# Fitting a minibinder to a bacterial dihydrofolate reductase

The starting design is a helical minibinder of 91 residues that lies against loops and helices of dihydrofolate reductase from bacterium BMS3Abin04. All structures and binding outcomes here are predicted by computation, not measured in a laboratory.

Target: MKKIIIAAISENNIIGKNGILPWKSKEEMTVFKQLTTNNPVIMGRKTYDSLKRVLKGRTNLILSHSVNERNEKKEVKFFNSFSSVYKFCEKENYEKVFIIGGGEVFKEEINNVDEMFISIMKGDFEGDVFFPEINENIWHINMVVYYSDFILYKYIRNSN

Starting design: MEFTPRVRKALDKYIDEAYEELMQDPEFADAAEDMTKEDIKEYMLNILKAVSEYVKEIEKIQKMPDEEVPEEVEKLVKELKEDFKFLILYY

The binder's third helix and the turn after it cover the target loop from Lys17 to Lys24, while its fifth helix and tail reach target Met29, Phe32 and Arg53. Below, target residues are always marked as such, and all others belong to the binder. Each variant is made from and compared with the reference, meaning the best design so far.

## Around target Met29 and Pro22

Met35 rests against target Lys52 and Arg53, while Leu87 touches target Met29 and hydrogen-bonds through its backbone to target Arg53. Is a variant with glutamine in place of Met35 and phenylalanine in place of Leu87 worse at binding than the starting design?

No, it is predicted to be better, and it becomes the reference. Gln35 keeps only target Lys52, Phe87 adds target Leu51, and Tyr43 and Ile88 gain hydrogen bonds, though some contacts elsewhere disappear. The larger ring may fill this hydrophobic patch better, but either mutation could be responsible.

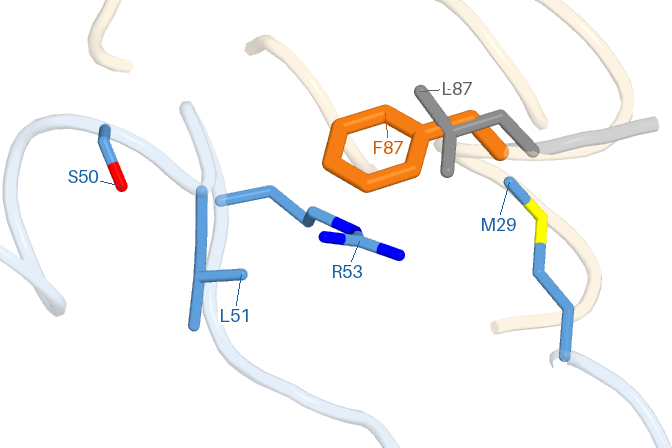
Phenylalanine in place of Leu87 near target Met29, Leu51 and Arg53, with the old side chain gray, the new one orange and target residues blue. Each close-up shows one of several predicted models, with close polar atoms joined by dashes; the text counts only contacts that most of the models share.

Val51 sits against target Pro22 and Lys24, and Leu89 grazes target Lys33. How does a variant with phenylalanine in place of Val51 and glycine in place of Leu89 stack up against the reference?

Far behind it in predicted binding. No reliable bound arrangement emerges, so its contacts are unknown. The ring may crowd the target loop, or glycine may weaken the fifth helix.

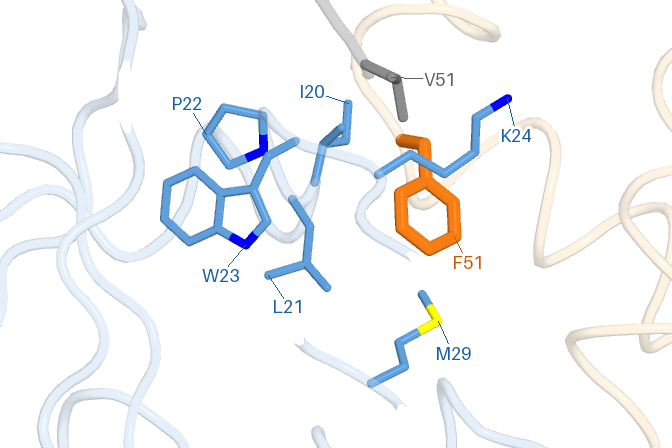
Phenylalanine in place of Val51, beside target Pro22, Trp23 and Lys24.

Ile47 only brushes target Ile20, close to where Val51 meets target Pro22 and Lys24. Do phenylalanine in place of Ile47 and glutamate in place of Val51 make the association less stable?

Yes, far less stable in the prediction. The binder cannot be placed with confidence. Burying a charge at position 51 or adding bulk at position 47 could each be costly.

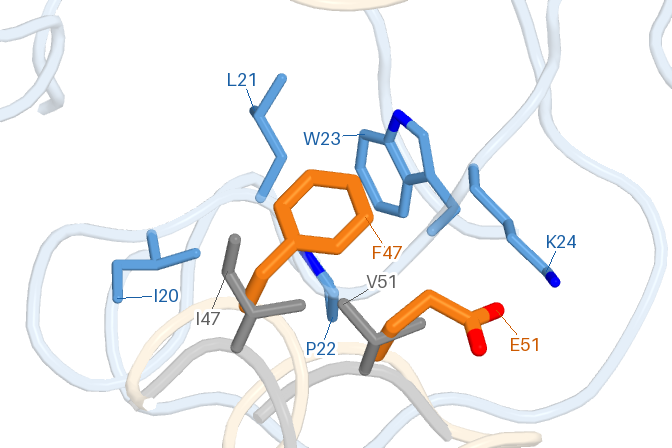
Glutamate in place of Val51 and phenylalanine in place of Ile47, along target Ile20 to Lys24.

## The target's lysines and the surfaces beside them

Glu33 forms a salt bridge with target Lys73, as Asp83 does with target Lys24. Could arginine in place of Glu33 and glycine in place of Asp83 give a tighter hold?

No, the modelled hold is looser. Arg33 hardly reaches target Glu75, and Gly83 makes no lasting contact. The lost salt bridges are a plausible cause, as is glycine's poor fit to a helix.

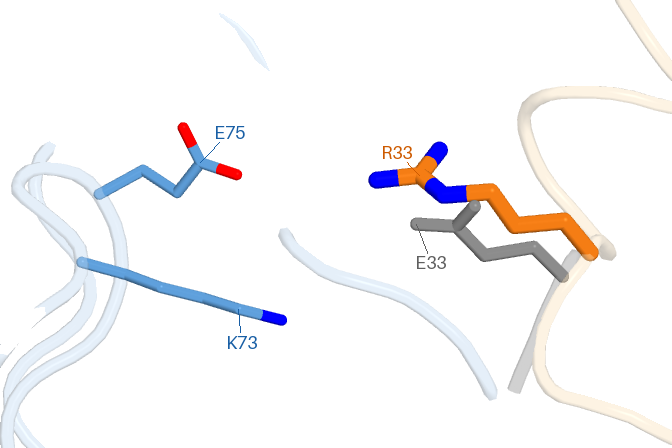
Arginine in place of Glu33, near target Lys73 and Glu75.

Asp83 pairs with target Lys24, and the Phe87 ring lies against target Met29 and Leu51. Is a variant with threonine in place of Asp83 and arginine in place of Phe87 worse at binding?

Yes, it is predicted to be far worse. Thr83 only skims target Lys24. Arg87 keeps target Met29 and hydrogen-bonds to the backbone of target Leu21 and Trp23, but leaves target Leu51. The new bonds probably cannot repay a lost salt bridge and a charge in hydrophobic surroundings.

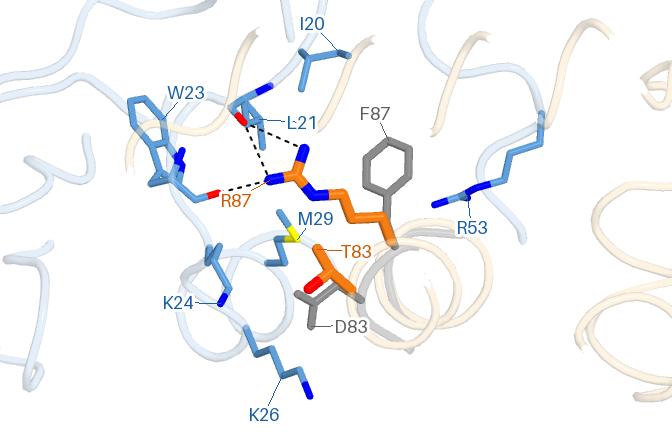
Arginine in place of Phe87 and threonine in place of Asp83, with target Leu21, Trp23, Lys24 and Met29.

Val51 contacts target Pro22 and Lys24, while Phe86 leans on target Lys26 and Met29. How does a variant with alanine in place of Val51 and asparagine in place of Phe86 compare with the reference?

Its computed binding falls far behind. There is no trustworthy complex to inspect, but both mutations remove hydrophobic surface, which may loosen separate anchors at once.

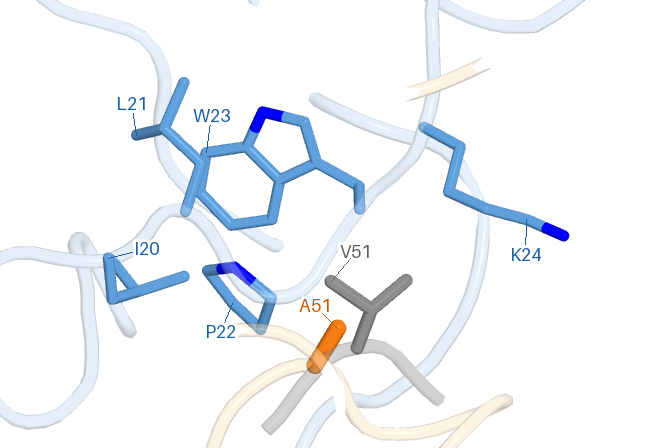
Alanine in place of Val51, beside target Pro22, Trp23 and Lys24.

Ala32 scarcely reaches target Lys52, and Ala50 touches target Lys17 and Ile20. Do leucine in place of Ala32 and valine in place of Ala50 make the association less stable?

No, it is predicted to become more stable, and this variant is the new reference. Leu32 settles against target Lys52, Val50 adds target Pro22, and Gln35 gains a hydrogen bond to the backbone of target Lys52. Both larger side chains seem to fill spare room, though their contributions cannot be separated.

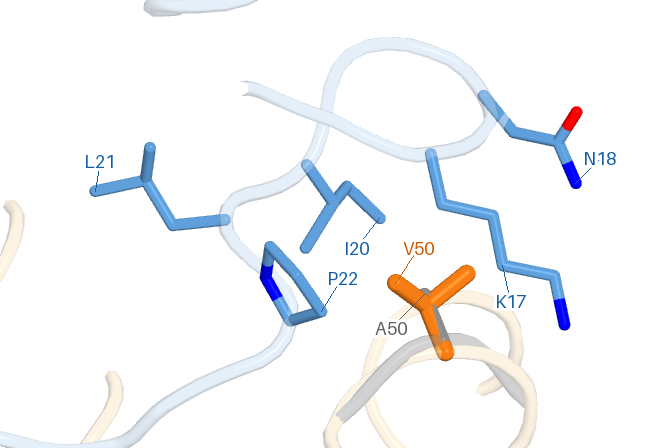
Valine in place of Ala50, near target Lys17, Ile20 and Pro22.

Glu53 lies along target Lys24, and Phe86 against target Lys26 and Met29. Could asparagine in place of Glu53 and histidine in place of Phe86 tighten the hold?

No, a looser hold is expected. His86 keeps target Lys26 but loses target Met29. Asn53 makes only glancing contact with target Lys24, which Val51 and Tyr54 also release. Thinner packing at either site could explain the decline.

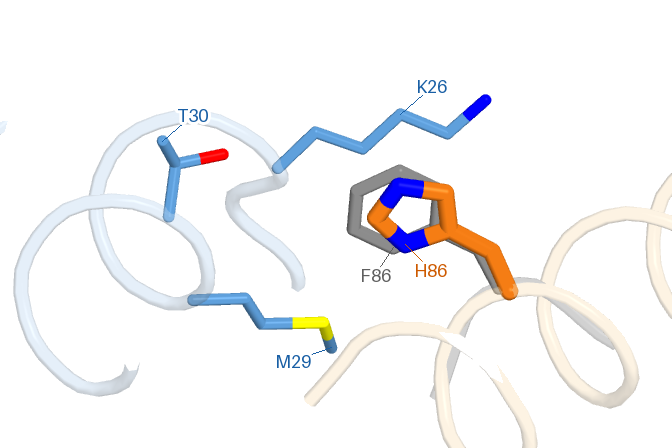
Histidine in place of Phe86, near target Lys26, Met29 and Thr30.

## The polar rim and the ring at position 87

Gln35 both touches target Lys52 and hydrogen-bonds to its backbone, while Lys49 grazes target Lys17. Is a variant with threonine in place of Gln35 and arginine in place of Lys49 worse at binding?

No, the two are comparable in the prediction, and the reference stays. Thr35 keeps the hydrogen bond without the packing, and Arg49 is as peripheral as the lysine. Glutamine's extra length appears to matter little.

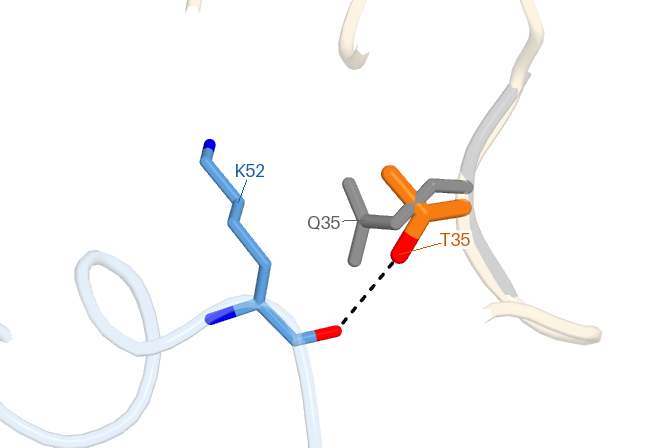
Threonine in place of Gln35, beside target Lys52.

Asp34 makes a salt bridge with target Lys73, and Glu79 with target Lys24. How does a variant with alanine in place of Asp34 and leucine in place of Glu79 stack up?

Roughly level in computed binding, so it is not carried forward. Neither new residue keeps a regular contact with the target. These bridges may be dispensable because Glu33 and Asp83 can pair with the same lysines.

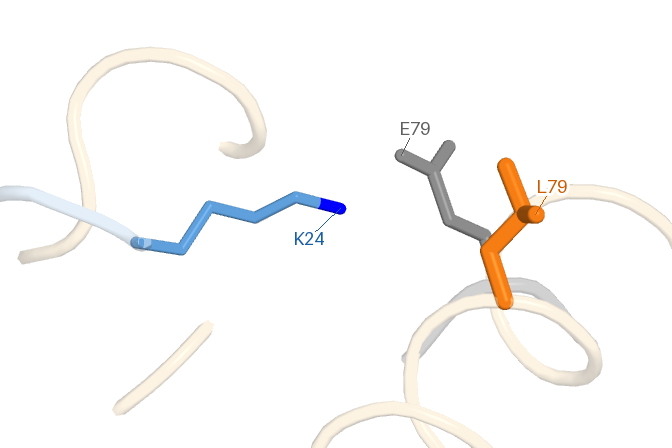
Leucine in place of Glu79, near target Lys24.

In the reference, Asp34 pairs with target Lys73, while Phe87 touches target Met29 and bonds through its backbone to target Arg53. Do histidine in place of Asp34 and tyrosine in place of Phe87 make the association less stable?

No, predicted stability is about the same, and the reference is unchanged. His34 finds no steady partner. Tyr87 preserves the old contacts and also leans on target Arg53, suggesting that either ring suits the site.

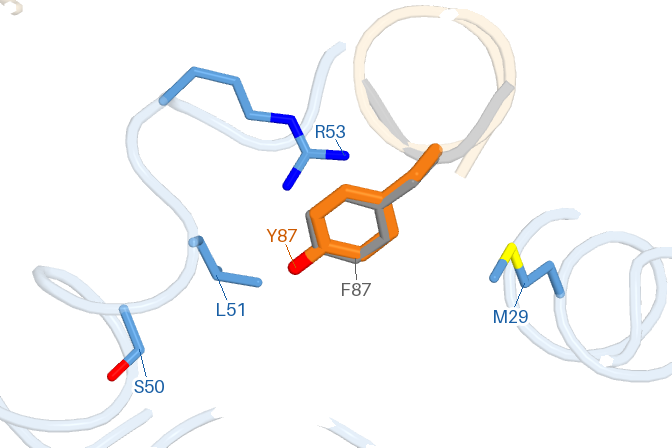
Tyrosine in place of Phe87, near target Met29 and Arg53.

Starting from those same contacts with target Lys73, Met29 and Arg53, could tyrosine in place of both Asp34 and Phe87 give a tighter hold?

No, the modelled hold stays similar, and neither mutation is kept. Tyr34 just brushes target Glu72, and Tyr87 behaves as before. Position 34 again seems to contribute little.

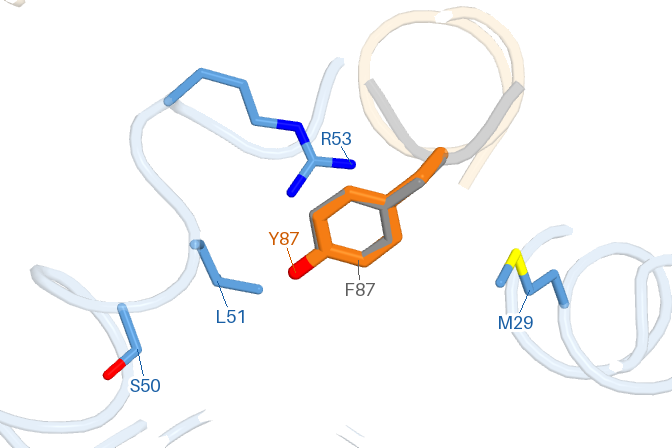
Tyrosine in place of Phe87, among target Met29, Ser50, Leu51 and Arg53.

## The end of the fifth helix and the tail

Phe86 covers target Lys26 and Met29, and Ile88 holds target Arg53 through packing and a backbone hydrogen bond. Is a variant with methionine in place of Phe86 and threonine in place of Ile88 worse at binding?

Yes, it is predicted to be worse. Met86 retains only faint contact with target Met29, as does Thr88 with target Arg53, and Tyr43 loses its hydrogen bond to target Ser50. The ring and the larger branched side chain probably seat this helix more firmly.

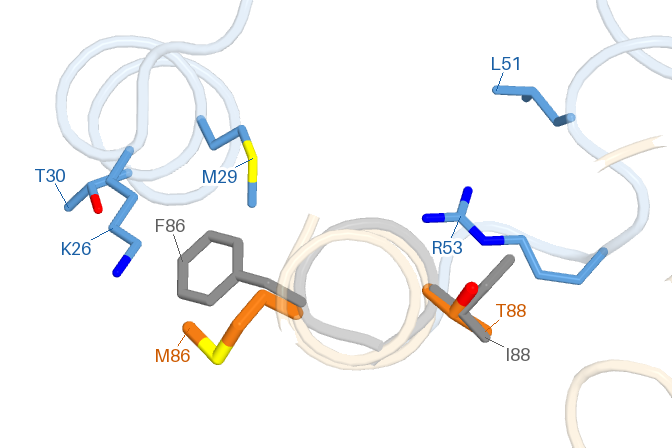
Methionine in place of Phe86 and threonine in place of Ile88, with target Lys26, Met29 and Arg53.

Ile88 rests on target Arg53, while Tyr91 lies against target Met29 and Phe32 and bonds through its backbone to target Arg58. How does a variant with leucine in place of Ile88 and lysine in place of Tyr91 compare with the reference?

It trails far behind in predicted binding. Both backbone bonds survive, but Leu88 shifts onto target Lys52, which Gln35 lets go, and Lys91 trades target Phe32 for target Leu55. A charge in a hydrophobic site, the rearrangement, or both may be responsible.

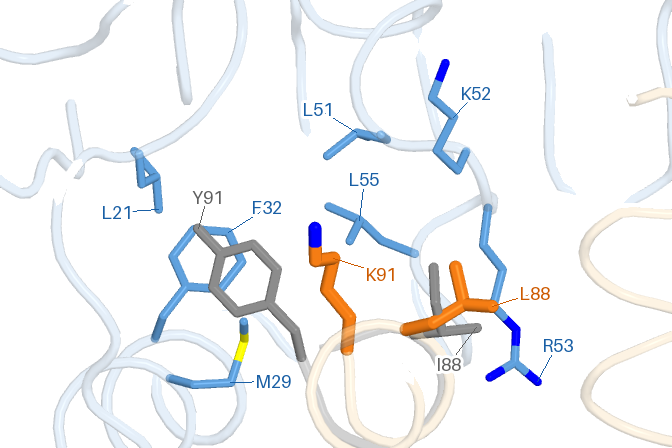
Lysine in place of Tyr91 and leucine in place of Ile88, with target Met29, Phe32, Lys52, Arg53 and Leu55.

Phe86 and Tyr91 share target Met29 and touch target Lys26 and Phe32 respectively. Do aspartate in place of Phe86 and isoleucine in place of Tyr91 make the association less stable?

Yes, the computed association is less stable. Asp86 forms a salt bridge with target Lys26 but leaves target Met29, while Ile91 keeps the tyrosine's contacts. This suggests that a charge pair cannot replace the ring at position 86, although Ile91 may share the cost.

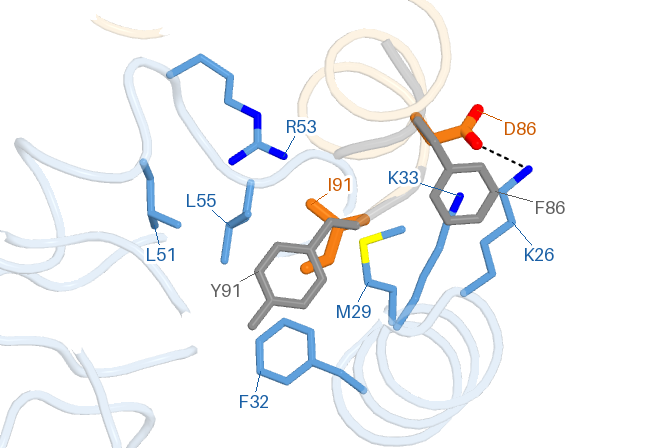
Isoleucine in place of Tyr91 and aspartate in place of Phe86, with target Lys26, Met29 and Phe32.

Leu32 lies along target Lys52, and Phe87 meets target Met29 and Arg53. Could histidine in place of Leu32 and glutamate in place of Phe87 tighten the hold?

No, the predicted hold is far looser. His32 scarcely reaches target Lys52, and Glu33, Tyr43 and Val51 lose contacts. Glu87 keeps the ring's partners, so its contacts alone explain little, but partly burying an acid beside target Met29 is probably expensive.

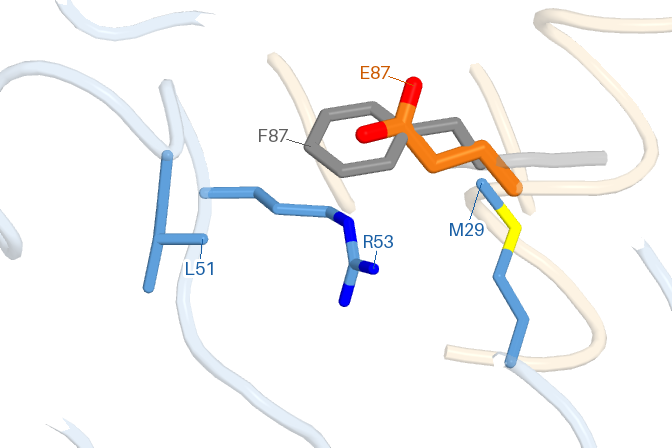
Glutamate in place of Phe87, near target Met29, Leu51 and Arg53.

## The interface as a whole

The best design carries leucine in place of Ala32, glutamine in place of Met35, valine in place of Ala50 and phenylalanine in place of Leu87. It is predicted to bind far better than the starting design, with a confidently modelled interface.

Final design: MEFTPRVRKALDKYIDEAYEELMQDPEFADALEDQTKEDIKEYMLNILKVVSEYVKEIEKIQKMPDEEVPEEVEKLVKELKEDFKFFILYY

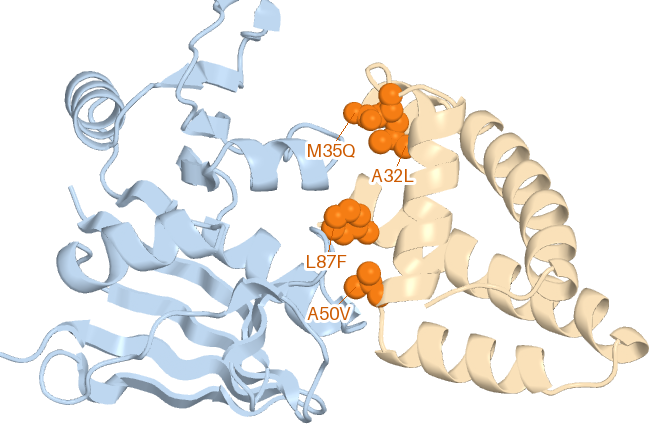
The whole final complex, with the target pale blue, the binder pale orange and the side chains that differ from the start as orange spheres.

Because the mutations come in pairs, preferences at single positions are inferences. The predictions favor two largely hydrophobic anchors. One covers the target loop around Pro22, with compact valines at positions 50 and 51 and a backbone hydrogen bond from Ser52. The other surrounds target Met29, with phenylalanine at 86, phenylalanine or tyrosine at 87 and tyrosine at 91, plus isoleucine at 88 against target Arg53.

Around these anchors, the predictions favor leucine at 32 and a hydrogen-bonding side chain at 35 beside target Lys52, and keeping Glu33, Glu53 and Asp83 next to target lysines. Positions 34, 49 and 79 appear tolerant. They argue against replacing Val51 with a bulky, tiny or charged residue, giving up Phe86, putting glycine in the fifth helix, or placing a charge at 87 or 91, even where it makes new contacts.